The starting design is a 120-residue nanobody (VHH) directed at a histidine triad (HIT) protein, and the modelling cannot say with confidence how it sits on that target.

The target sequence is: MLDCIFCQIIQGQLPCARIYEDDRVLSFLDINPVARGHALVVPKRHYSTLFHIPPEDLEACIVAAKRVGAAVFKGVGASGLNVLQNNYRAAGQLIDHFHLHLIPRHAHDGFFTAWPGKPYPTGELDRILRKILPEV

The starting nanobody is: QVQLVESGGGLVQAGGSLRLSCAASGFTLDNYIMNWFRRAPGKEREFVAAIYVASDALFYTDSVQGRFTISRDHAKNTVSLQMNSLRPEDTAVYYCAAVDVSGRKFKRYWGQGTRVTVSA

The predicted pose of the binder on its target:
Amino acid sequence: MLDCIFCQIIQGQLPCARIYEDDRVLSFLDINPVARGHALVVPKRHYSTLFHIPPEDLEACIVAAKRVGAAVFKGVGASGLNVLQNNYRAAGQLIDHFHLHLIPRHAHDGFFTAWPGKPYPTGELDRILRKILPEV
Amino acid sequence: QVQLVESGGGLVQAGGSLRLSCAASGFTLDNYIMNWFRRAPGKEREFVAAIYVASDALFYTDSVQGRFTISRDHAKNTVSLQMNSLRPEDTAVYYCAAVDVSGRKFKRYWGQGTRVTVSA
């Protein structure tokens, strides 16, 4: 896609710090990392979100993320790894090309601390489940 | 209006040097990827060098690594390509390009190019 920066990287029109490449997938370092070794895994075909990528390309991406994630983890001496994928602006997606973030973690790095969970009010869990199930 | 104007091309003997310049107007470099591409006779346009201005990350194609240096001058709103140890294979029209990374959509702007000829 001509108006997508990841497509331009895939086509060789922009450079990247390439980690891994196969027929379906390209992986490279994020140029504005949130942590040392922050990497991206993208399908070579343009799909906007998790809801648009077909199963075969999605599977190729997650398998590549396992391989690249292991290399990043070892290479930077990480203590943990987040695999993160954002869909739409509300969830923080800025580039409209499906991509997995691989974010190395270290003890006390201040990133992704405790999640602020709250229990449902009585009855709400069941009501929400009943709304979701027909859409599966 | 975004404009890119290249200068500094010319004829040079192998082993020589040239410095290309790209003057940008209509935007500041801050949120751009500034690139040099080249088109050799009978070939497709190919990537040469880039600077991601916000991070100062530099990239070069293999054939120019160690010989070419991309740099920017924020005060002059220019990007330069210092080309050393030139070879006849470096003969091409060199294009400056600017990629806006501040928005959600990819936008690229091209200059008109400057010719570099490297004689044996």

All structures and binding changes here are computed from each variant's predicted interface, and none is measured. Residues are numbered sequentially along each chain, not by an antibody scheme. Each candidate is built on and compared with the parent sequence, meaning the best design up to that point.

The first candidate carries V99A in CDR3, where the unsettled starting pose gives the valine no reliable contacts. On the matter of this mutation, predicted binding improves, and A99 enters the parent sequence. The nanobody now takes a defined position, with the alanine just grazing the target's L14. A smaller side chain may help the loop settle in this background, though so light a contact explains little.

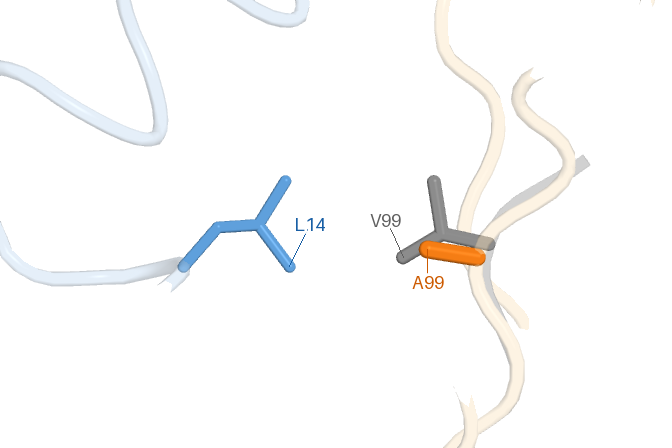
V99A beside the target's L14, with the old side chain gray, the new one orange and target residues blue. In every panel, a dashed line is a polar contact in that particular model; the description keeps to bonds found in a majority of the models.

R104G and K105N alter neighbouring CDR3 residues: R104 lies against the target's similarly charged R89, and K105 forms a salt bridge with the target's D3. When the pair is introduced, predicted binding is greatly weakened, and the parent sequence stands. No dependable pose remains. Any relief from charge repulsion may be outweighed by lost side-chain contacts and a more flexible loop.

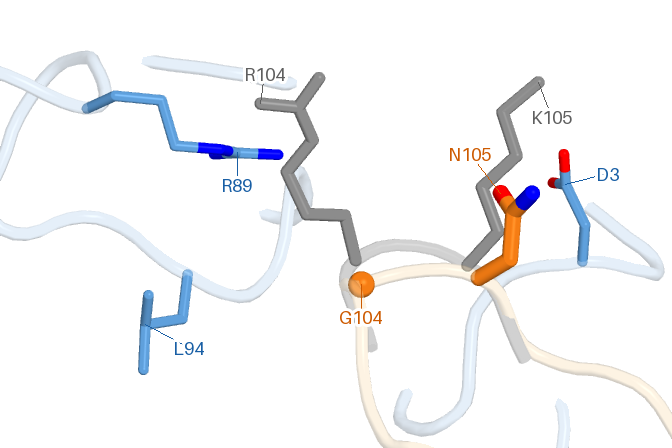
R104G and K105N laid onto the parent's pose, with the target's D3, R89 and L94.

Next come S55Y in CDR2 and R108V in CDR3. S55 only brushes the target's I31, while R108 rests on the target's Q13 and hydrogen-bonds to its backbone. The predicted call is much reduced binding, so neither is kept. The nanobody's placement becomes uncertain. Valine cannot supply the arginine's hydrogen bond, which is a plausible cause, but the bulky tyrosine could also contribute.

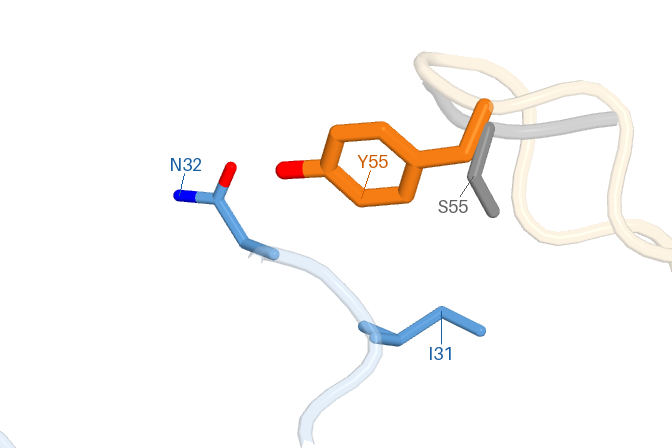
S55Y beside the target's I31 and N32.

F106A removes a CDR3 ring that nestles among the target's D3, C4, I5, Q8 and L14, at a position whose backbone also hydrogen-bonds to that of D3. Modelled binding suffers badly, and the parent sequence keeps F106. The complex no longer has a clear arrangement, suggesting that this parent relies on the ring's broad, largely hydrophobic contact.

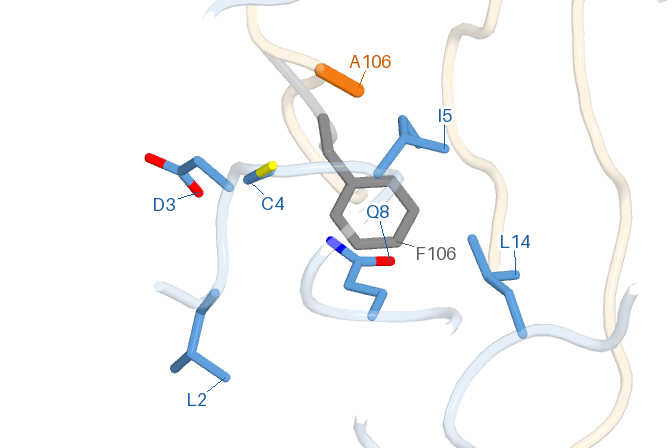
F106A among the target's L2, D3, C4, I5, Q8 and L14.

F59A and R104Y change a CDR2 ring lying across the target's P15, C16 and A17, and the arginine beside the target's R89. When both are introduced, computed binding is sharply weakened, and they are set aside. The model finds no convincing placement. Alanine probably leaves the target's loop uncovered, although the tyrosine's share cannot be separated.

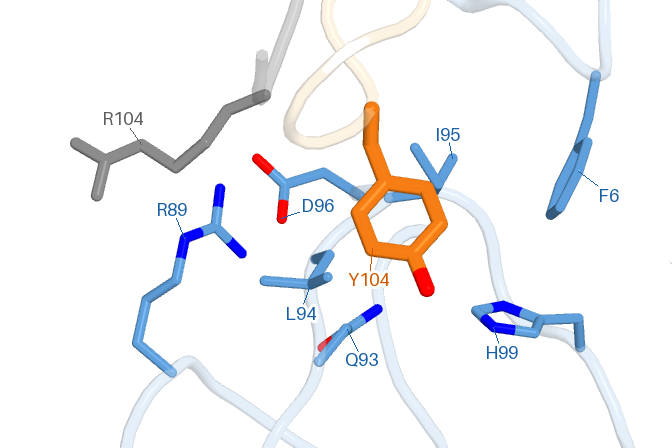
R104Y laid onto the parent's pose, with target residues including R89, Q93, L94 and I95.

Y52H and F59T both fall in CDR2. Y52 touches the target's P15 and I31 and hydrogen-bonds to the P15 backbone, while F59 covers the target's P15 through A17. The prediction is a large loss of binding, leaving the parent sequence unchanged. New contacts cannot be assigned reliably, but two smaller, polar side chains likely make a poor match for this mostly nonpolar patch.

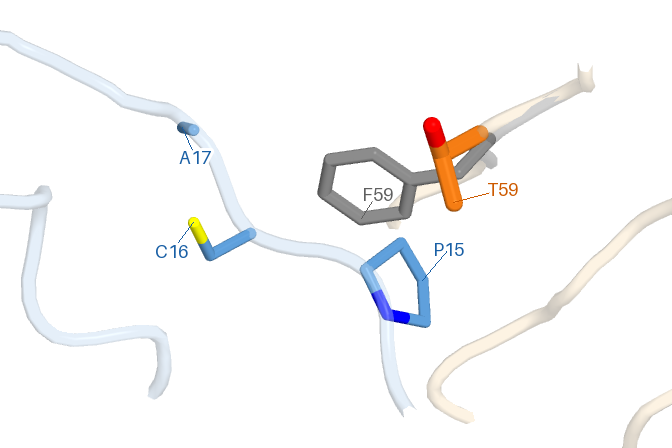
F59T laid onto the parent's pose, with the target's P15, C16 and A17.

In CDR3, V101F replaces a valine resting on the target's I5, and K105R replaces the lysine paired with the target's D3. For this combination, predicted binding suffers, and neither mutation advances. The pose is unresolved. Arginine preserves the positive charge, so added bulk or altered shape at either position is the likelier cause.

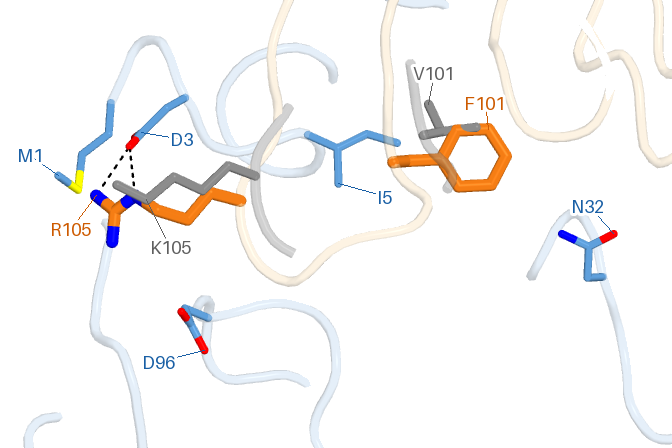
K105R and V101F with the target's M1, D3, I5, N32 and D96.

N35R changes a CDR1 asparagine that only skims the target's L14 and P15. When it is introduced, binding is expected to weaken, and the parent sequence retains N35. The model cannot settle on a docked position. A long, charged side chain may be hard to accommodate beside these nonpolar target residues.

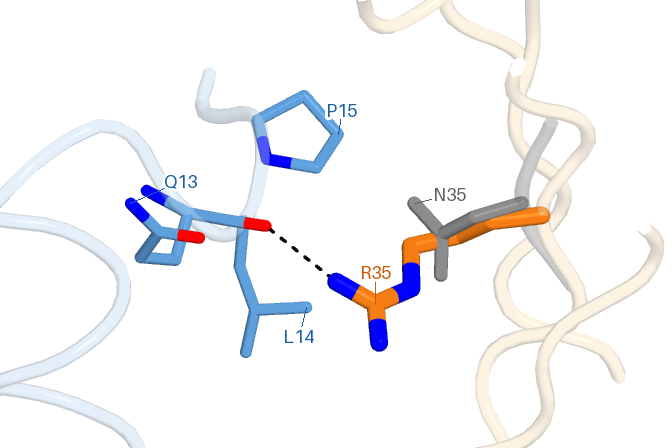
N35R beside the target's Q13, L14 and P15.

Another candidate pairs R104G with K105S, again changing the residues that face the target's R89 and D3. The predicted call is far weaker binding, and the pair is dropped. No trustworthy pose emerges. Since serine and asparagine at binder position 105 both fare poorly, the shared glycine, the missing lysine or both may be responsible.

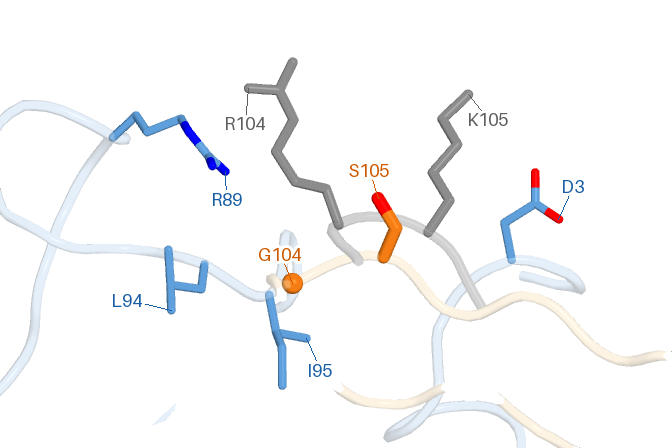
R104G and K105S with the target's D3, R89, L94 and I95.

I33F enlarges a CDR1 residue touching the target's L14, and comes with F106A, which removes the ring contacting the target's D3, C4, I5, Q8 and L14. On the matter of this pair, modelled binding improves, and both join the parent sequence. F33 covers the target's L14 and P15, while A106 keeps only the backbone hydrogen bond to the target's D3. The binder's Y52 leaves the target's P15 to touch and hydrogen-bond with its N32. The binder's V101 also reaches the target's L14, and the binder's A57 loses the target's I31.

F106A alone fares badly on the same parent, so I33F accounts for the difference between those candidates. A ring at position 33 plausibly takes over as the hydrophobic anchor, though whether the alanine itself helps is untested.

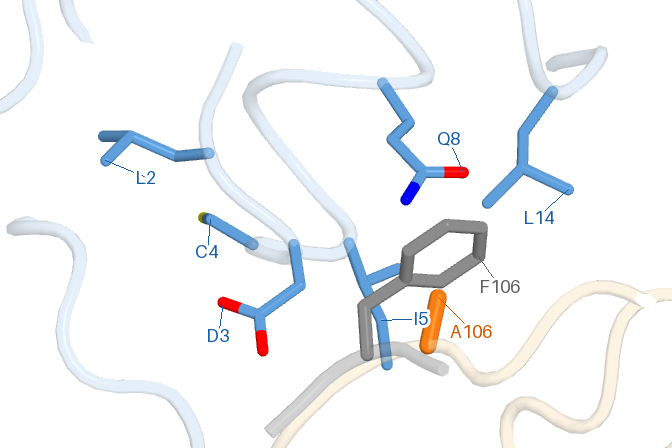
F106A with the target's L2 through I5, Q8 and L14.

Y52R and F59W act on CDR2, where Y52 now meets the target's I31 and hydrogen-bonds to its N32, and F59 meets the target's P15, C16 and I31. When they are introduced, predicted binding falls steeply, and the parent sequence holds. With no secure pose, the cause is uncertain, but a new charge and a larger ring may disturb a closely fitted surface.

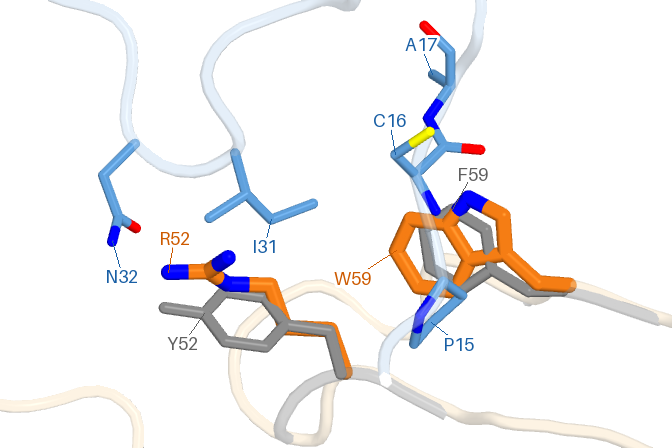
F59W and Y52R laid onto the parent's pose, with the target's P15, C16, A17, I31 and N32.

Y52F takes the hydroxyl from the tyrosine bonded to the target's N32. Alongside it, R104I replaces an arginine that touches the target's R89 and L94 and hydrogen-bonds to the L94 backbone. The computed verdict is much reduced binding, and neither is retained. F52 still touches the target's I31 and N32 but makes no hydrogen bond, and I104 contacts only the target's R89. Losing the N32 bond, the hold on L94 or both could explain the drop.

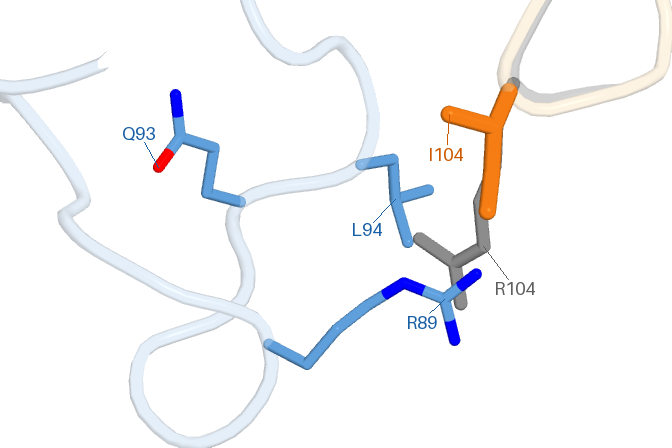
R104I beside the target's R89, Q93 and L94.

A99V restores the starting valine where alanine grazes the target's L14, and R104P replaces the arginine lying against the target's R89 and L94. With these mutations, predicted binding improves, and both pass into the parent sequence. V99 makes fuller contact with the target's L14. P104 gives up the hydrogen bond but stays against the target's L94, with no charge facing its R89.

Unlike glycine or isoleucine, proline may stiffen the loop in a shape that preserves this contact. Neither mutation is isolated, so the valine may suit the altered interface or simply be carried along.

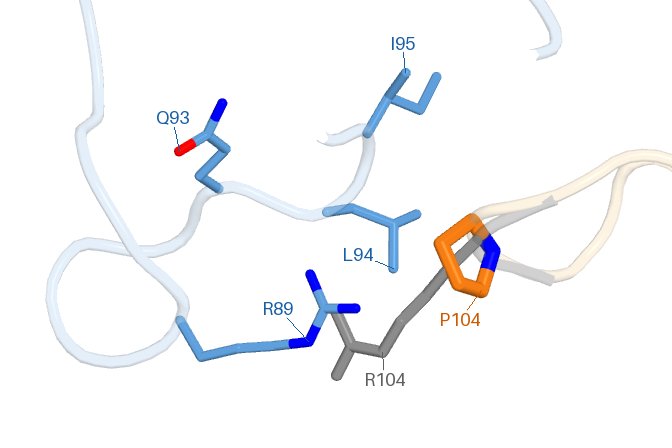
R104P beside the target's R89, Q93, L94 and I95.

F33I and F59M exchange two rings for nonaromatic side chains. F33 lies on the target's L14 and P15, and F59 on its P15, C16, A17 and I31. When both are introduced, modelled binding is greatly weakened, so the phenylalanines stay. The nanobody loses its defined position. This fits the earlier poor result for I33 together with A106, although methionine may add to the loss.

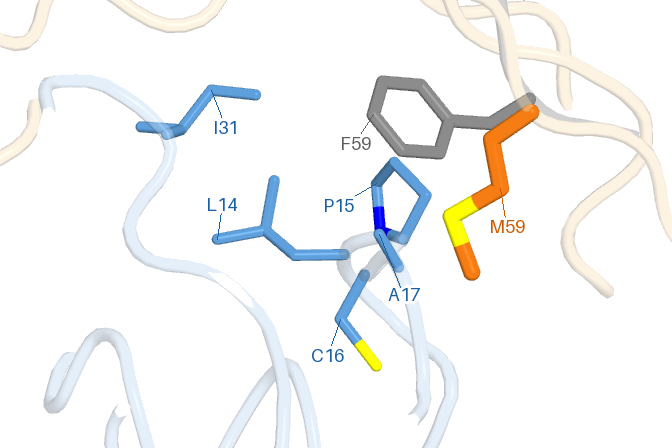
F59M laid onto the parent's pose, with the target's L14 through A17 and I31.

V101T and R108K are conservative CDR3 changes. V101 touches the target's I5, while R108 hydrogen-bonds to the target's Q8 and Q13 backbone and leans on Q13. The predicted call is a large reduction in binding, and the parent sequence stands. T101 keeps its contact, but K108 holds only the bond to the target's Q8. Elsewhere, the binder's F33 and P104 lose the target's L14 and L94, respectively. Lysine seems unable to bridge two sites as arginine's branched head does, and threonine's polarity may also count.

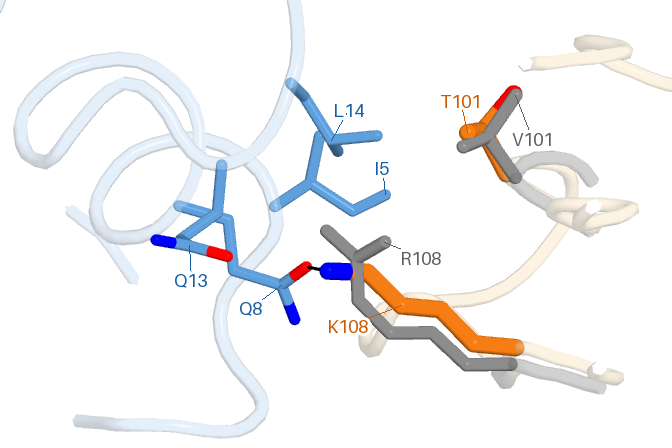
R108K and V101T with the target's I5, Q8, Q13 and L14.

A106K and R108Y change the alanine whose backbone pairs with the target's D3 and the arginine spanning the target's Q8 and Q13. As for this pair, computed binding suffers heavily, and both are discarded. The arrangement is too uncertain to read. Loss of the arginine's hydrogen bonds is a reasonable suspect, as is a new charge near the target's I5 and L14.

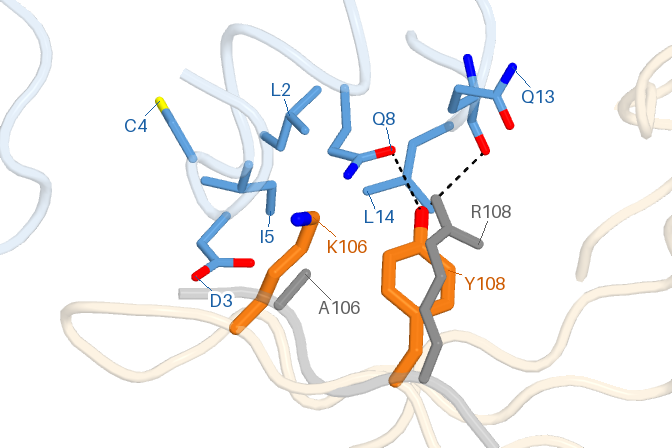
A106K and R108Y with target residues including D3, I5, Q8, Q13 and L14.

R108Y also appears with Y52L, replacing the arginine at the target's Q8 and Q13 and the tyrosine at its I31 and N32. When they are introduced, predicted binding is much weakened, and neither goes forward. Y108 touches and hydrogen-bonds to the target's Q8 but misses its Q13. L52 retains only the target's I31, which the binder's F59 no longer reaches. The missing bonds to the target's Q13 and N32 probably contribute.

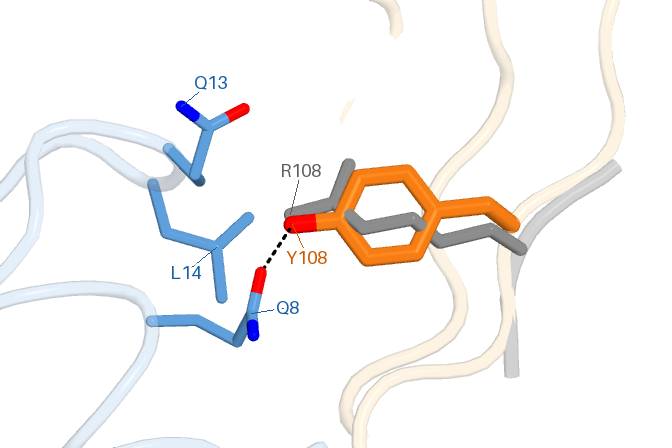
R108Y beside the target's Q8, Q13 and L14.

N35Q lengthens by one methylene the CDR1 asparagine that now lightly touches the target's P15. The predicted call is enhanced binding, and Q35 is kept. The glutamine hydrogen-bonds to the backbone of the target's Q13, while the binder's K105 loses its salt bridge with the target's D3. The extra reach likely brings a neutral amide within bonding distance, without the charge and bulk of arginine.

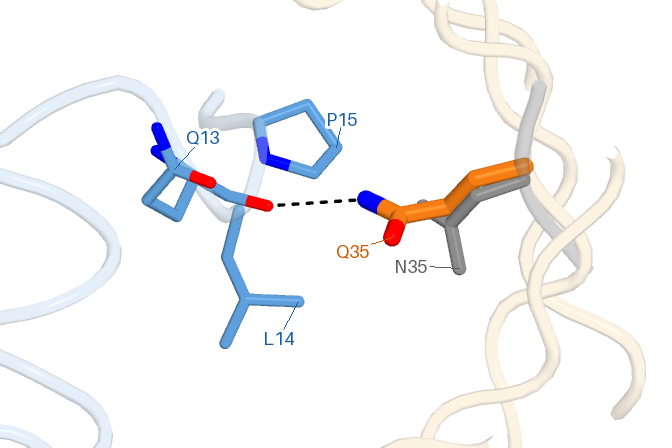
N35Q beside the target's Q13, L14 and P15.

This last candidate is the best overall, with a confidently modelled interface and far better predicted binding than the start. It differs from the starting design by I33F, N35Q, R104P and F106A, position 99 having returned to valine.

Its sequence is: QVQLVESGGGLVQAGGSLRLSCAASGFTLDNYFMQWFRRAPGKEREFVAAIYVASDALFYTDSVQGRFTISRDHAKNTVSLQMNSLRPEDTAVYYCAAVDVSGPKAKRYWGQGTRVTVSA

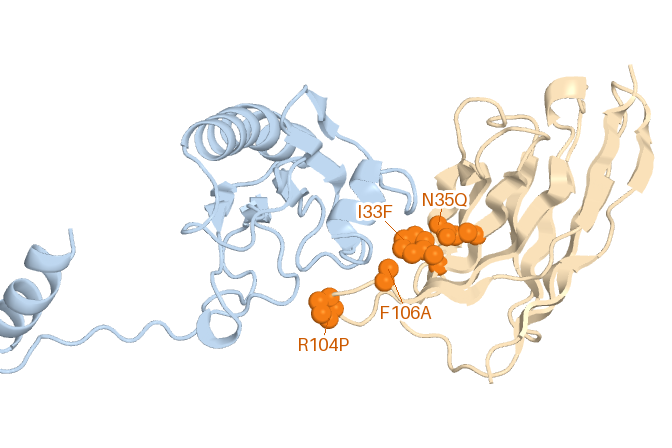
The whole final complex, with the target pale blue, the binder pale orange and side chains that differ from the start as orange spheres.

The predictions favor a binder that covers the target's loop around L14 and P15 with nonpolar side chains. On the nanobody, F33 and F59 provide rings for this, supported by F47 and A50 at the target's P15, V99 at its L14, and V101 between its L14 and helical I5. A phenylalanine at binder position 33 or 106 appears necessary, since both candidates lacking one at either site fare badly.

Around that core, the predictions favor hydrogen bonds from side chains of the right reach: glutamine at binder position 35 to the target's Q13 backbone, tyrosine at 52 to its N32, and arginine at 108 to both its Q8 and its Q13 backbone. The binder's N31 adds a bond to the target's N32, and framework F37 rests on the target's Q13. In CDR3, the backbone at 106 pairs with that of the target's D3 and K105 lies alongside, though the salt bridge appears dispensable. Proline is the only replacement at binder position 104 found in an improved candidate, but it makes no contact in the final model, so its role may be to shape the loop.

The predictions argue against arginine at binder position 35, and against candidates that put glycine at 104 or replace Y52, F59, V101, K105 or R108. Apart from N35R, those warnings come from paired mutations, so they apply more firmly to the combinations than to any single residue.